A single methionine, cradled by four side chains of the starting nanobody, marks this site on the flagellar biosynthesis protein FlgN from unclassified Spirochaetota. All structures and binding effects described here are computed, with no measurement behind them.

Target: MQPDLLAKRIRENLVSQKKRLEDYLKILEVEEEDILKVDADKLVSHINLEKDIIEDISSFKRILEPLEKMYDSSPYKKDESLFSLKSSLDKLTSEVKIKSNKNKEKLGVVIEKIKIDLNKVNNKNRMFGSYANSVDSKHIDIRS

Starting nanobody: EVQLVESGGGLVQAGGSLRLSCVASGIIDEETILAWYRQPPGNERDWVATILGGMTAYADSVKGRFTVSRDNAKNTLYLQMNSLEPEDTATYYCWDFDSLIWGQGTLVTVSS

Predicted complex (target, then binder):
């Protein structure tokens, strides 16, 4: 029955997206614990993580929006458990965005302090320009 | 492994019509979710229409003007576009929800 199949596909997608966001939240919690350990590899890792988060959240919306619109227009009784799952997903999406932005801000403060300290200790070296350019903050385009 | 090939794009004047086709290399059936997306020049891909079995859904910007349909015997998804406007100018892509495969796209240009 097509309405039951659609509800099943929406549920499967919501559960999968929720799990991926939970994994991101765990990764961001570990990242937060390590931010005070200045390391160029951690900066690169964070930039890649932010990119992955933005891409996944955008993809989640792209996949879910058409299915939800199709489901909402159907003549059949709505499954209330899907509403609860969607609300939980929306809350988790917000938590991931907030944590990612907080980690980005903390990383920016640490990087700026490093740039200042390096300029004070070693005024002749020109490495600062290259390092500063490579650690510039990335844009996050997160839509919900 | 599914591959999707779009065709039917071209240049058309405002108010005109075009029919796009998307041929899948694999079998499609009543449980296959297929969609059309479009990417206007310099912009992100936007959802246009989705079909699952006998159910369809459309973006508000195309509702009433576009019709998605499919022919399972030919493994083909269609998009009938009527009352075309210059804002419909985009590369149109076919999407298979299960395989997460995009087609190569077909360009539609609507002149005023």
């Amino acid at each position: 029955m097509q309405p039951d199949l659609l509800a099943k596909r929406i549920r499967e997608n919501l559960v999968s997206q929720k799990k991926r966001l939970e994994d991101y939240l765990k990764i961001l919690e570990v990242e937060e614990e390590d931010i005070l350990k200045v390391d160029a590899d951690k900066l690169v890792s964070h930039i890649n993580l932010e990119k992955d988060i933005i891409e996944d959240i955008s993809s989640f919306k792209r996949i879910l929006e058409p299915l939800e619109k199709m489901y909402d227009s159907s003549p059949y009784k709505k499954d209330e458990s899907l509403f609860s799952l969607k609300s939980s997903l929306d809350k988790l999406t917000s938590e991931v965005k907030i944590k990612s932005n907080k980690n980005k801000e903390k990383l920016g403060v640490v990087i700026e302090k490093i740039k200042i300290d390096l300029n004070k200790v070693n005024n002749k070296n020109r490495m600062f320009g290259s390092y500063a350019n490579s650690v510039d903050s990335k844009h996050i385009d997160i839509r919900s | 492994e599914v591959q999707l090939v779009e065709s039917g794009g071209g240049l058309v004047q405002a108010g005109g019509s075009l029919r796009l086709s998307c041929v899948a290399s694999g079998i499609i059936d009543e449980e296959t979710i297929l969609a059309w997306y479009r990417q206007p020049p310099g912009n992100e891909r936007d959802w246009v229409a989705t079909i699952l079995g006998g159910m369809t859904a459309y973006a508000d910007s195309v509702k009433g003007r576009f019709t998605v349909s499919r022919d399972n015997a030919k493994n083909t998804l269609y998009l009938q576009m009527n009352s075309l406007e210059p804002e419909d100018t985009a590369t149109y892509y076919c999407w298979d929800f299960d395989s997460l495969i995009w087609g190569q796209g077909t360009l539609v240009t609507v002149s005023s």

Numbering runs sequentially along each chain, without an antibody scheme. The methionine is target Met70, part of a helical hydrophobic patch bordered by Arg9, Arg62 and Lys69. The starting nanobody is the first working design.

## Mutant 1: E31D and M55S

Binder Glu31, in CDR1, touches target Leu5 and makes a backbone hydrogen bond to Arg9. Met55, in CDR2, meets target Gln2, Leu6 and Met70. If the binder undergoes both substitutions, its complex is predicted to form far less readily. No reliable pose emerges. Lost hydrophobic contact may matter, but the two effects cannot be separated here.

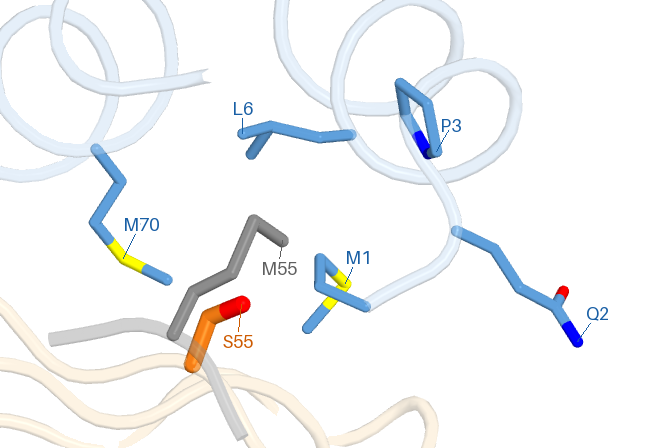
M55S, with the old side chain gray, the new one orange, and target Met1, Gln2, Pro3, Leu6 and Met70 blue. Here and below, any dashes link polar atoms that lie close in one sampled model; the text goes by what most predictions agree on, which may be fewer bonds.

## Mutant 2: G53P

Gly53 of CDR2 grazes target Gln2. With G53P in place, predicted binding falls. The binder's placement becomes uncertain, perhaps because proline restricts the loop's backbone.

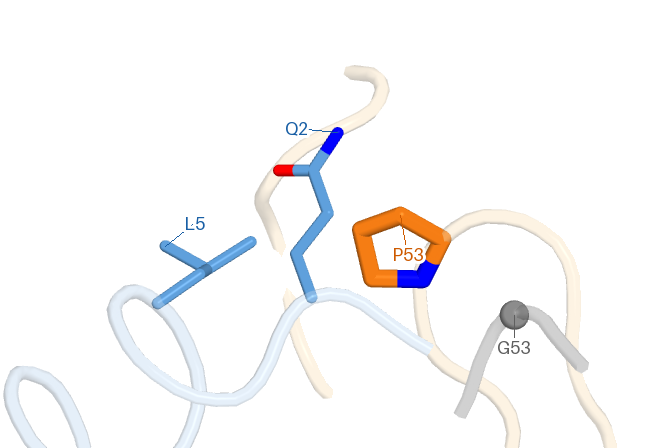
G53P beside target Gln2 and Leu5.

## Mutant 3: I51W

Ile51 of CDR2 scarcely reaches target Met70. What I51W does, in the model, is reduce binding sharply. No dependable complex results, and the bulky indole may disturb the nanobody's own packing.

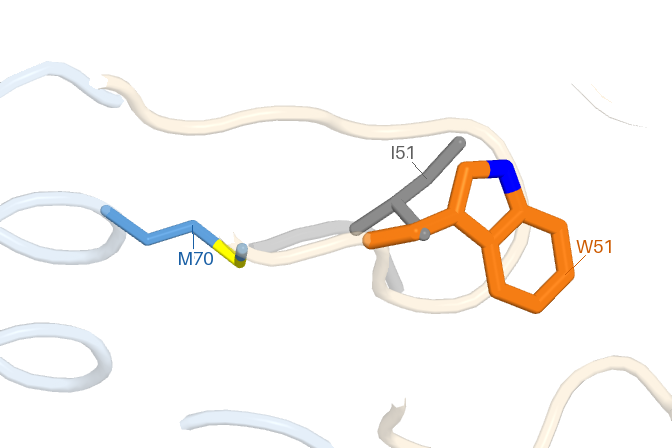
I51W, laid onto the earlier design's pose, near target Met70.

## Mutant 4: W95F

Trp95 of CDR3 has no lasting target contact. W95F is predicted to make the binder superior to the working design, and is carried forward. Phe95 rests against target Ile63, suggesting that the smaller ring fits better. Binder Arg45 gains a backbone hydrogen bond to target Arg62, while binder Glu31 and Gly54 lose theirs.

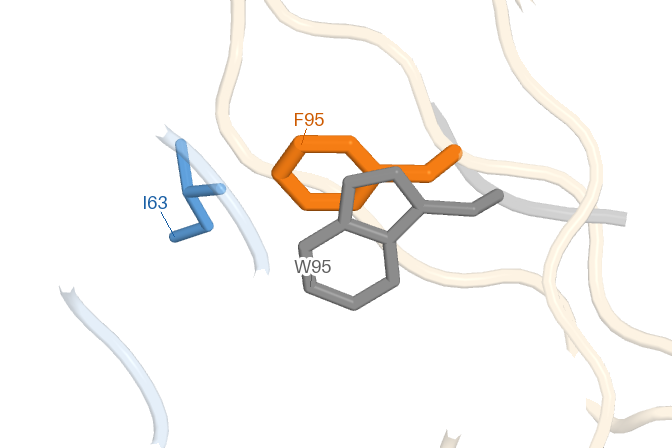
W95F beside target Ile63.

## Mutant 5: M55S

Binder Met55 now lies against target Gln2 and Met70. The modelled grip of the M55S mutant loosens greatly, leaving no trustworthy pose. Short, polar serine probably cannot replace methionine's long nonpolar surface.

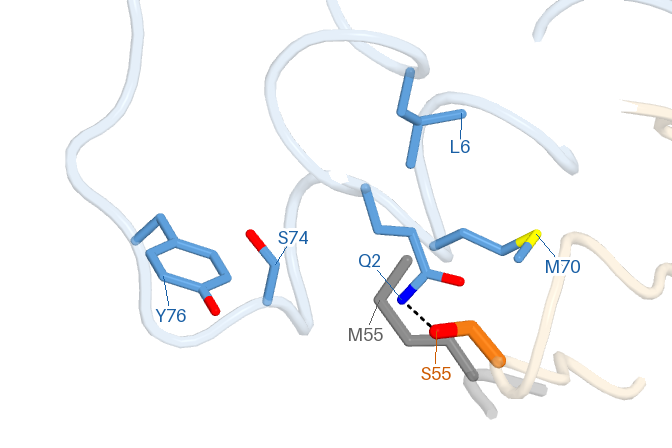
M55S among target Gln2, Leu6, Met70, Ser74 and Tyr76.

## Mutant 6: F95G

Binder Phe95 contacts target Ile63. If the binder undergoes F95G, the complex is expected to form less readily. That contact disappears, as does the packing of binder Ile33 and Tyr37 against target Leu67 and Arg62, respectively. The ring apparently supports the surrounding interface.

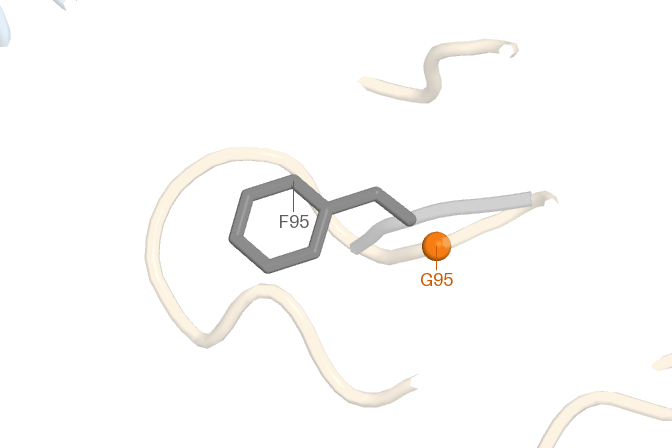
F95G, with the old binder laid onto the new pose and no target residue near enough to draw.

## Mutant 7: D98W

Asp98 of CDR3 lies against target Arg9 and forms a salt bridge with it. With D98W in place, computed binding falls steeply. The pose is unresolved, but exchanging a complementary charge for neutral bulk is a likely cause.

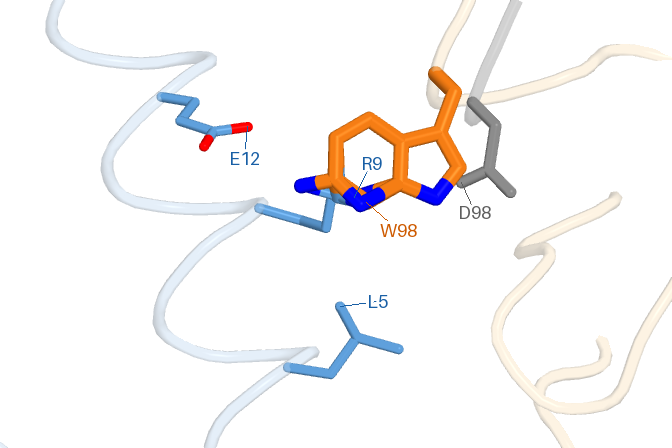
D98W near target Leu5, Arg9 and Glu12.

## Mutant 8: T50S and F97W

Thr50 of CDR2 touches target Met70, and Phe97 of CDR3 covers target Ile63, Pro66 and Leu67. What the pair does is greatly reduce predicted binding. No convincing pose remains. The lost methyl group, the larger ring or both could be responsible.

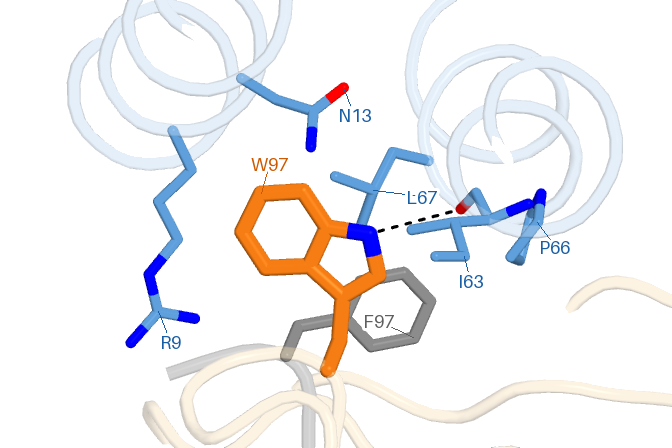
F97W among target Arg9, Asn13, Ile63, Pro66 and Leu67.

## Mutant 9: A57G

Ala57 of CDR2 sets its methyl group against target Met70. A57G is predicted to make the binder far inferior to the working design. Its placement is unreliable; glycine may both leave a gap and slacken the backbone.

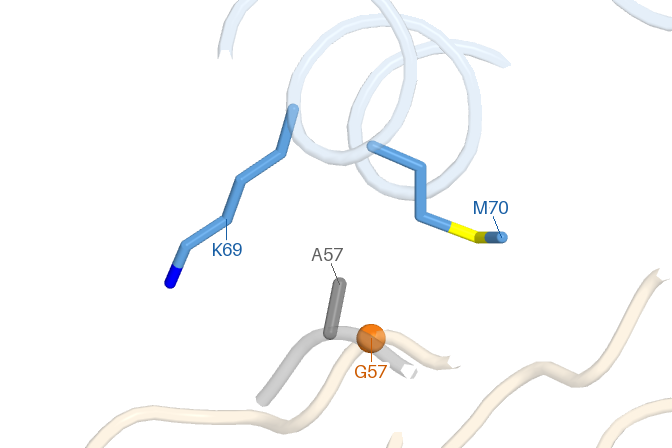
A57G beside target Lys69 and Met70.

## Mutant 10: G53T and F97Y

Binder Gly53 brushes target Gln2, while binder Phe97 spans target Ile63, Pro66 and Leu67. This mutant's predicted grip tightens greatly, and both substitutions join the working design. Tyr97 stays against target Ile63 and Leu67, and Thr53 has no consistent partner. Binder Ile33 replaces Glu31 against target Leu5, and binder Tyr37 loses its packing with target Arg62. These shifts do not clearly explain the gain, and neither substitution can claim it alone.

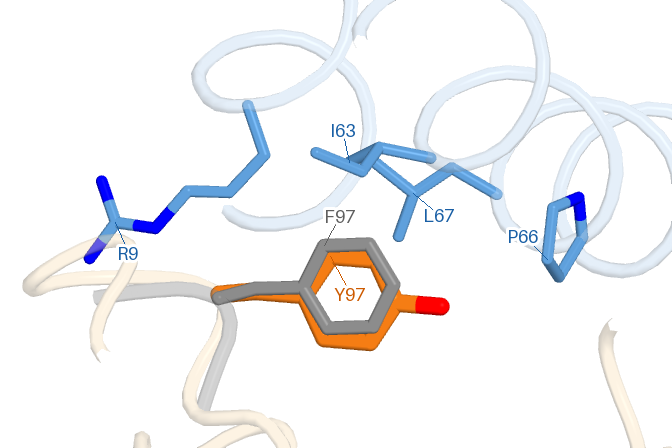
F97Y among target Arg9, Ile63, Pro66 and Leu67.

## Mutant 11: F95W

Binder Phe95 still sits against target Ile63. If the binder reverts to tryptophan here, its complex is predicted to form far less readily. Trp95 hardly reaches that isoleucine. Binder Glu31 and Tyr37 regain earlier contacts, but binder Glu44 loses a salt bridge to target Arg62. The larger ring seems to shift how the binder sits.

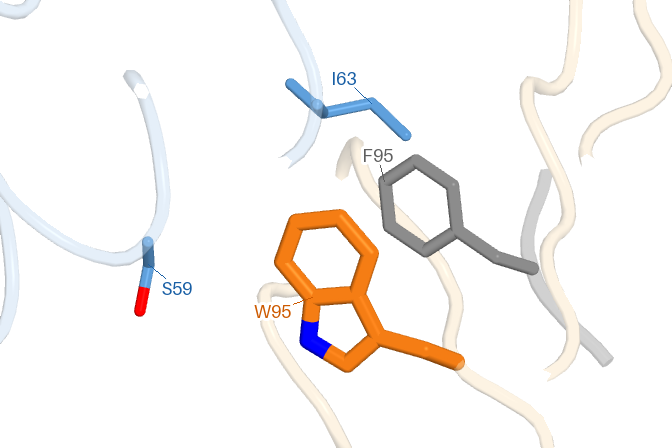
F95W beside target Ser59 and Ile63.

## Mutant 12: T50I

Binder Thr50 contacts target Met70. With T50I in place, predicted binding rises, and the substitution is kept. Ile50 reaches target Pro66 and Leu67 as well as Met70, although binder Tyr58 loses its backbone hydrogen bond to target Lys69. Trading a hydroxyl for an ethyl group likely fills this nonpolar patch more fully.

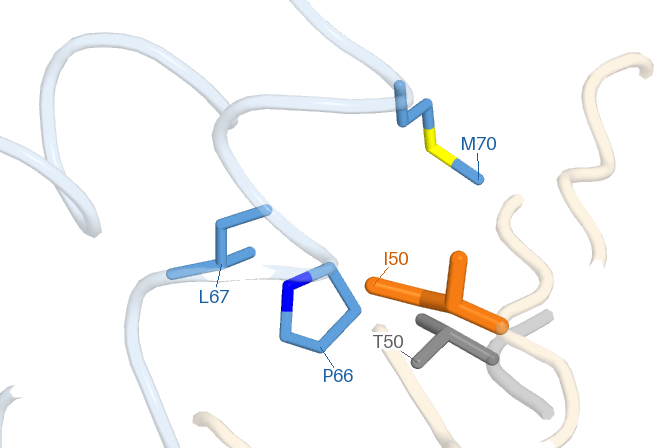
T50I beside target Pro66, Leu67 and Met70.

## Mutant 13: L52F

Leu52 of CDR2 touches target Gln2, Leu5, Leu6 and Met70. What L52F does is leave predicted binding about as it was, so leucine stays. The ring keeps the same partners, while binder Met55 exchanges target Gln2 and Leu6 for Tyr76. Either hydrophobic shape appears to fit.

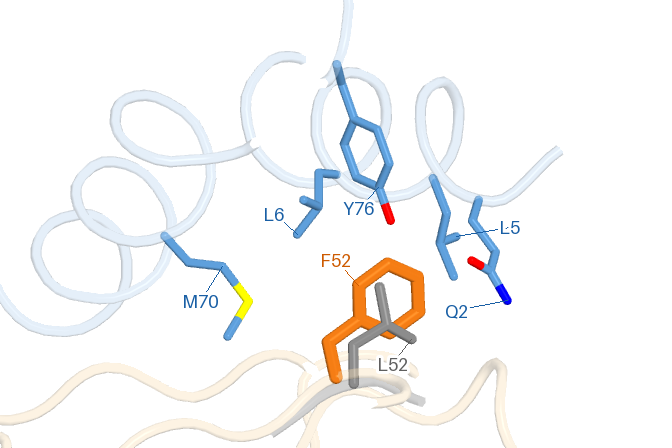
L52F among target Gln2, Leu5, Leu6, Met70 and Tyr76.

## Mutant 14: E31M

Binder Glu31 now only skims target Leu5. E31M is expected to make the binder far inferior to the working design. Yet Met31 lies against that leucine and makes a backbone hydrogen bond to target Arg9, so the contacts do not explain the loss. Removing negative charge near the arginine may contribute.

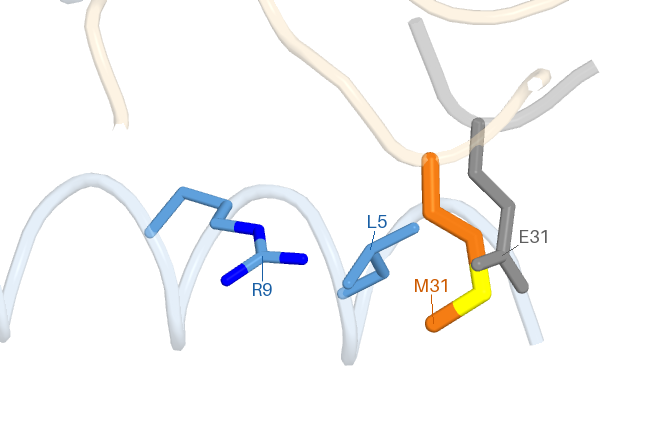
E31M beside target Leu5 and Arg9.

## Mutant 15: T53R

Binder Thr53 now makes a backbone hydrogen bond to target Gln2. The computed grip of the T53R mutant loosens. Arg53 merely grazes target Met1, the hydrogen bond is gone, and binder Leu52 loses contact with target Gln2. The long, positive side chain may sit poorly beside the target's amino terminus.

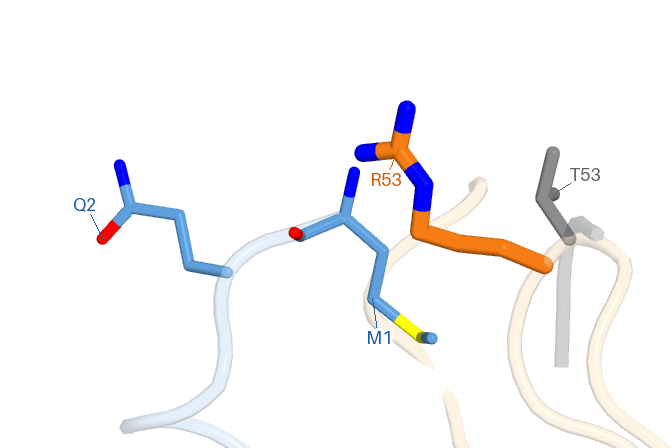
T53R beside target Met1 and Gln2.

## Mutant 16: I33P

Ile33 of CDR1 bridges target Leu5 and Leu67. If the binder undergoes I33P, the complex is predicted to form less readily. Pro33 touches target Arg9 and Leu67, while binder Leu52 and Thr53 lose contacts with target Gln2. Proline may distort the backbone enough to displace neighbouring CDR2.

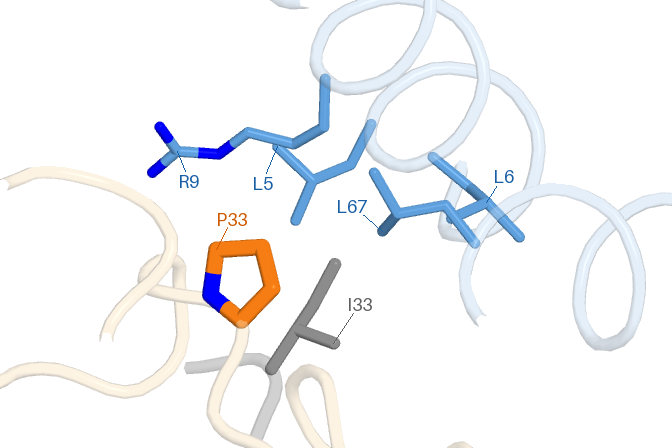
I33P among target Leu5, Leu6, Arg9 and Leu67.

## The final design and its site

The best design is mutant 12, carrying T50I, G53T, W95F and F97Y. It is predicted to bind far better than the starting nanobody, through a confidently modelled interface.

Final nanobody: EVQLVESGGGLVQAGGSLRLSCVASGIIDEETILAWYRQPPGNERDWVAIILTGMTAYADSVKGRFTVSRDNAKNTLYLQMNSLEPEDTATYYCFDYDSLIWGQGTLVTVSS

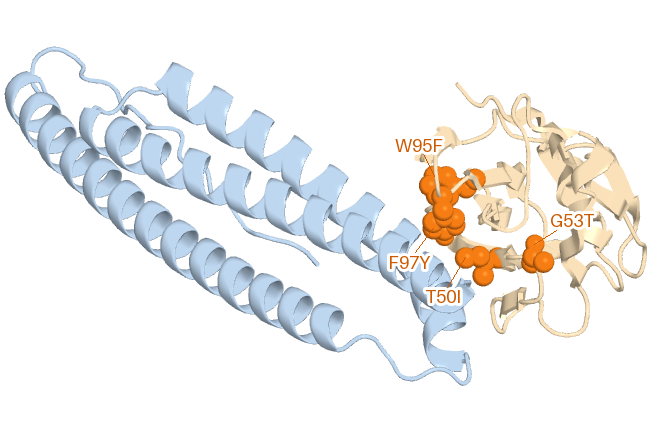
The whole final complex, with the target pale blue, the binder pale orange, and side chains that differ from the start as orange spheres.

The predictions favor a hydrophobic collar around target Met70, built from binder Ile50, Leu52 or Phe52, Met55 and Ala57. Against target Ile63, they prefer phenylalanine at binder position 95 to both tryptophan and glycine. Binder Ile33 and Tyr97 cover target Leu67. In the final model, Tyr97 also hydrogen-bonds to the backbone of target Ile63, and binder Thr53 makes a backbone hydrogen bond to target Gln2, though these two substitutions are favored only as a pair.

At the rim, the predictions favor an acid at binder position 98, facing target Arg9, and retaining binder Glu31 nearby. Framework Glu44 and Asp60, neither of them varied, pair with target Arg62 and Lys69. The changes to avoid, on these predictions, are shrinking binder position 55 or 57, proline at 33 or 53, arginine at 53, and tryptophan at 51, 95 or 98.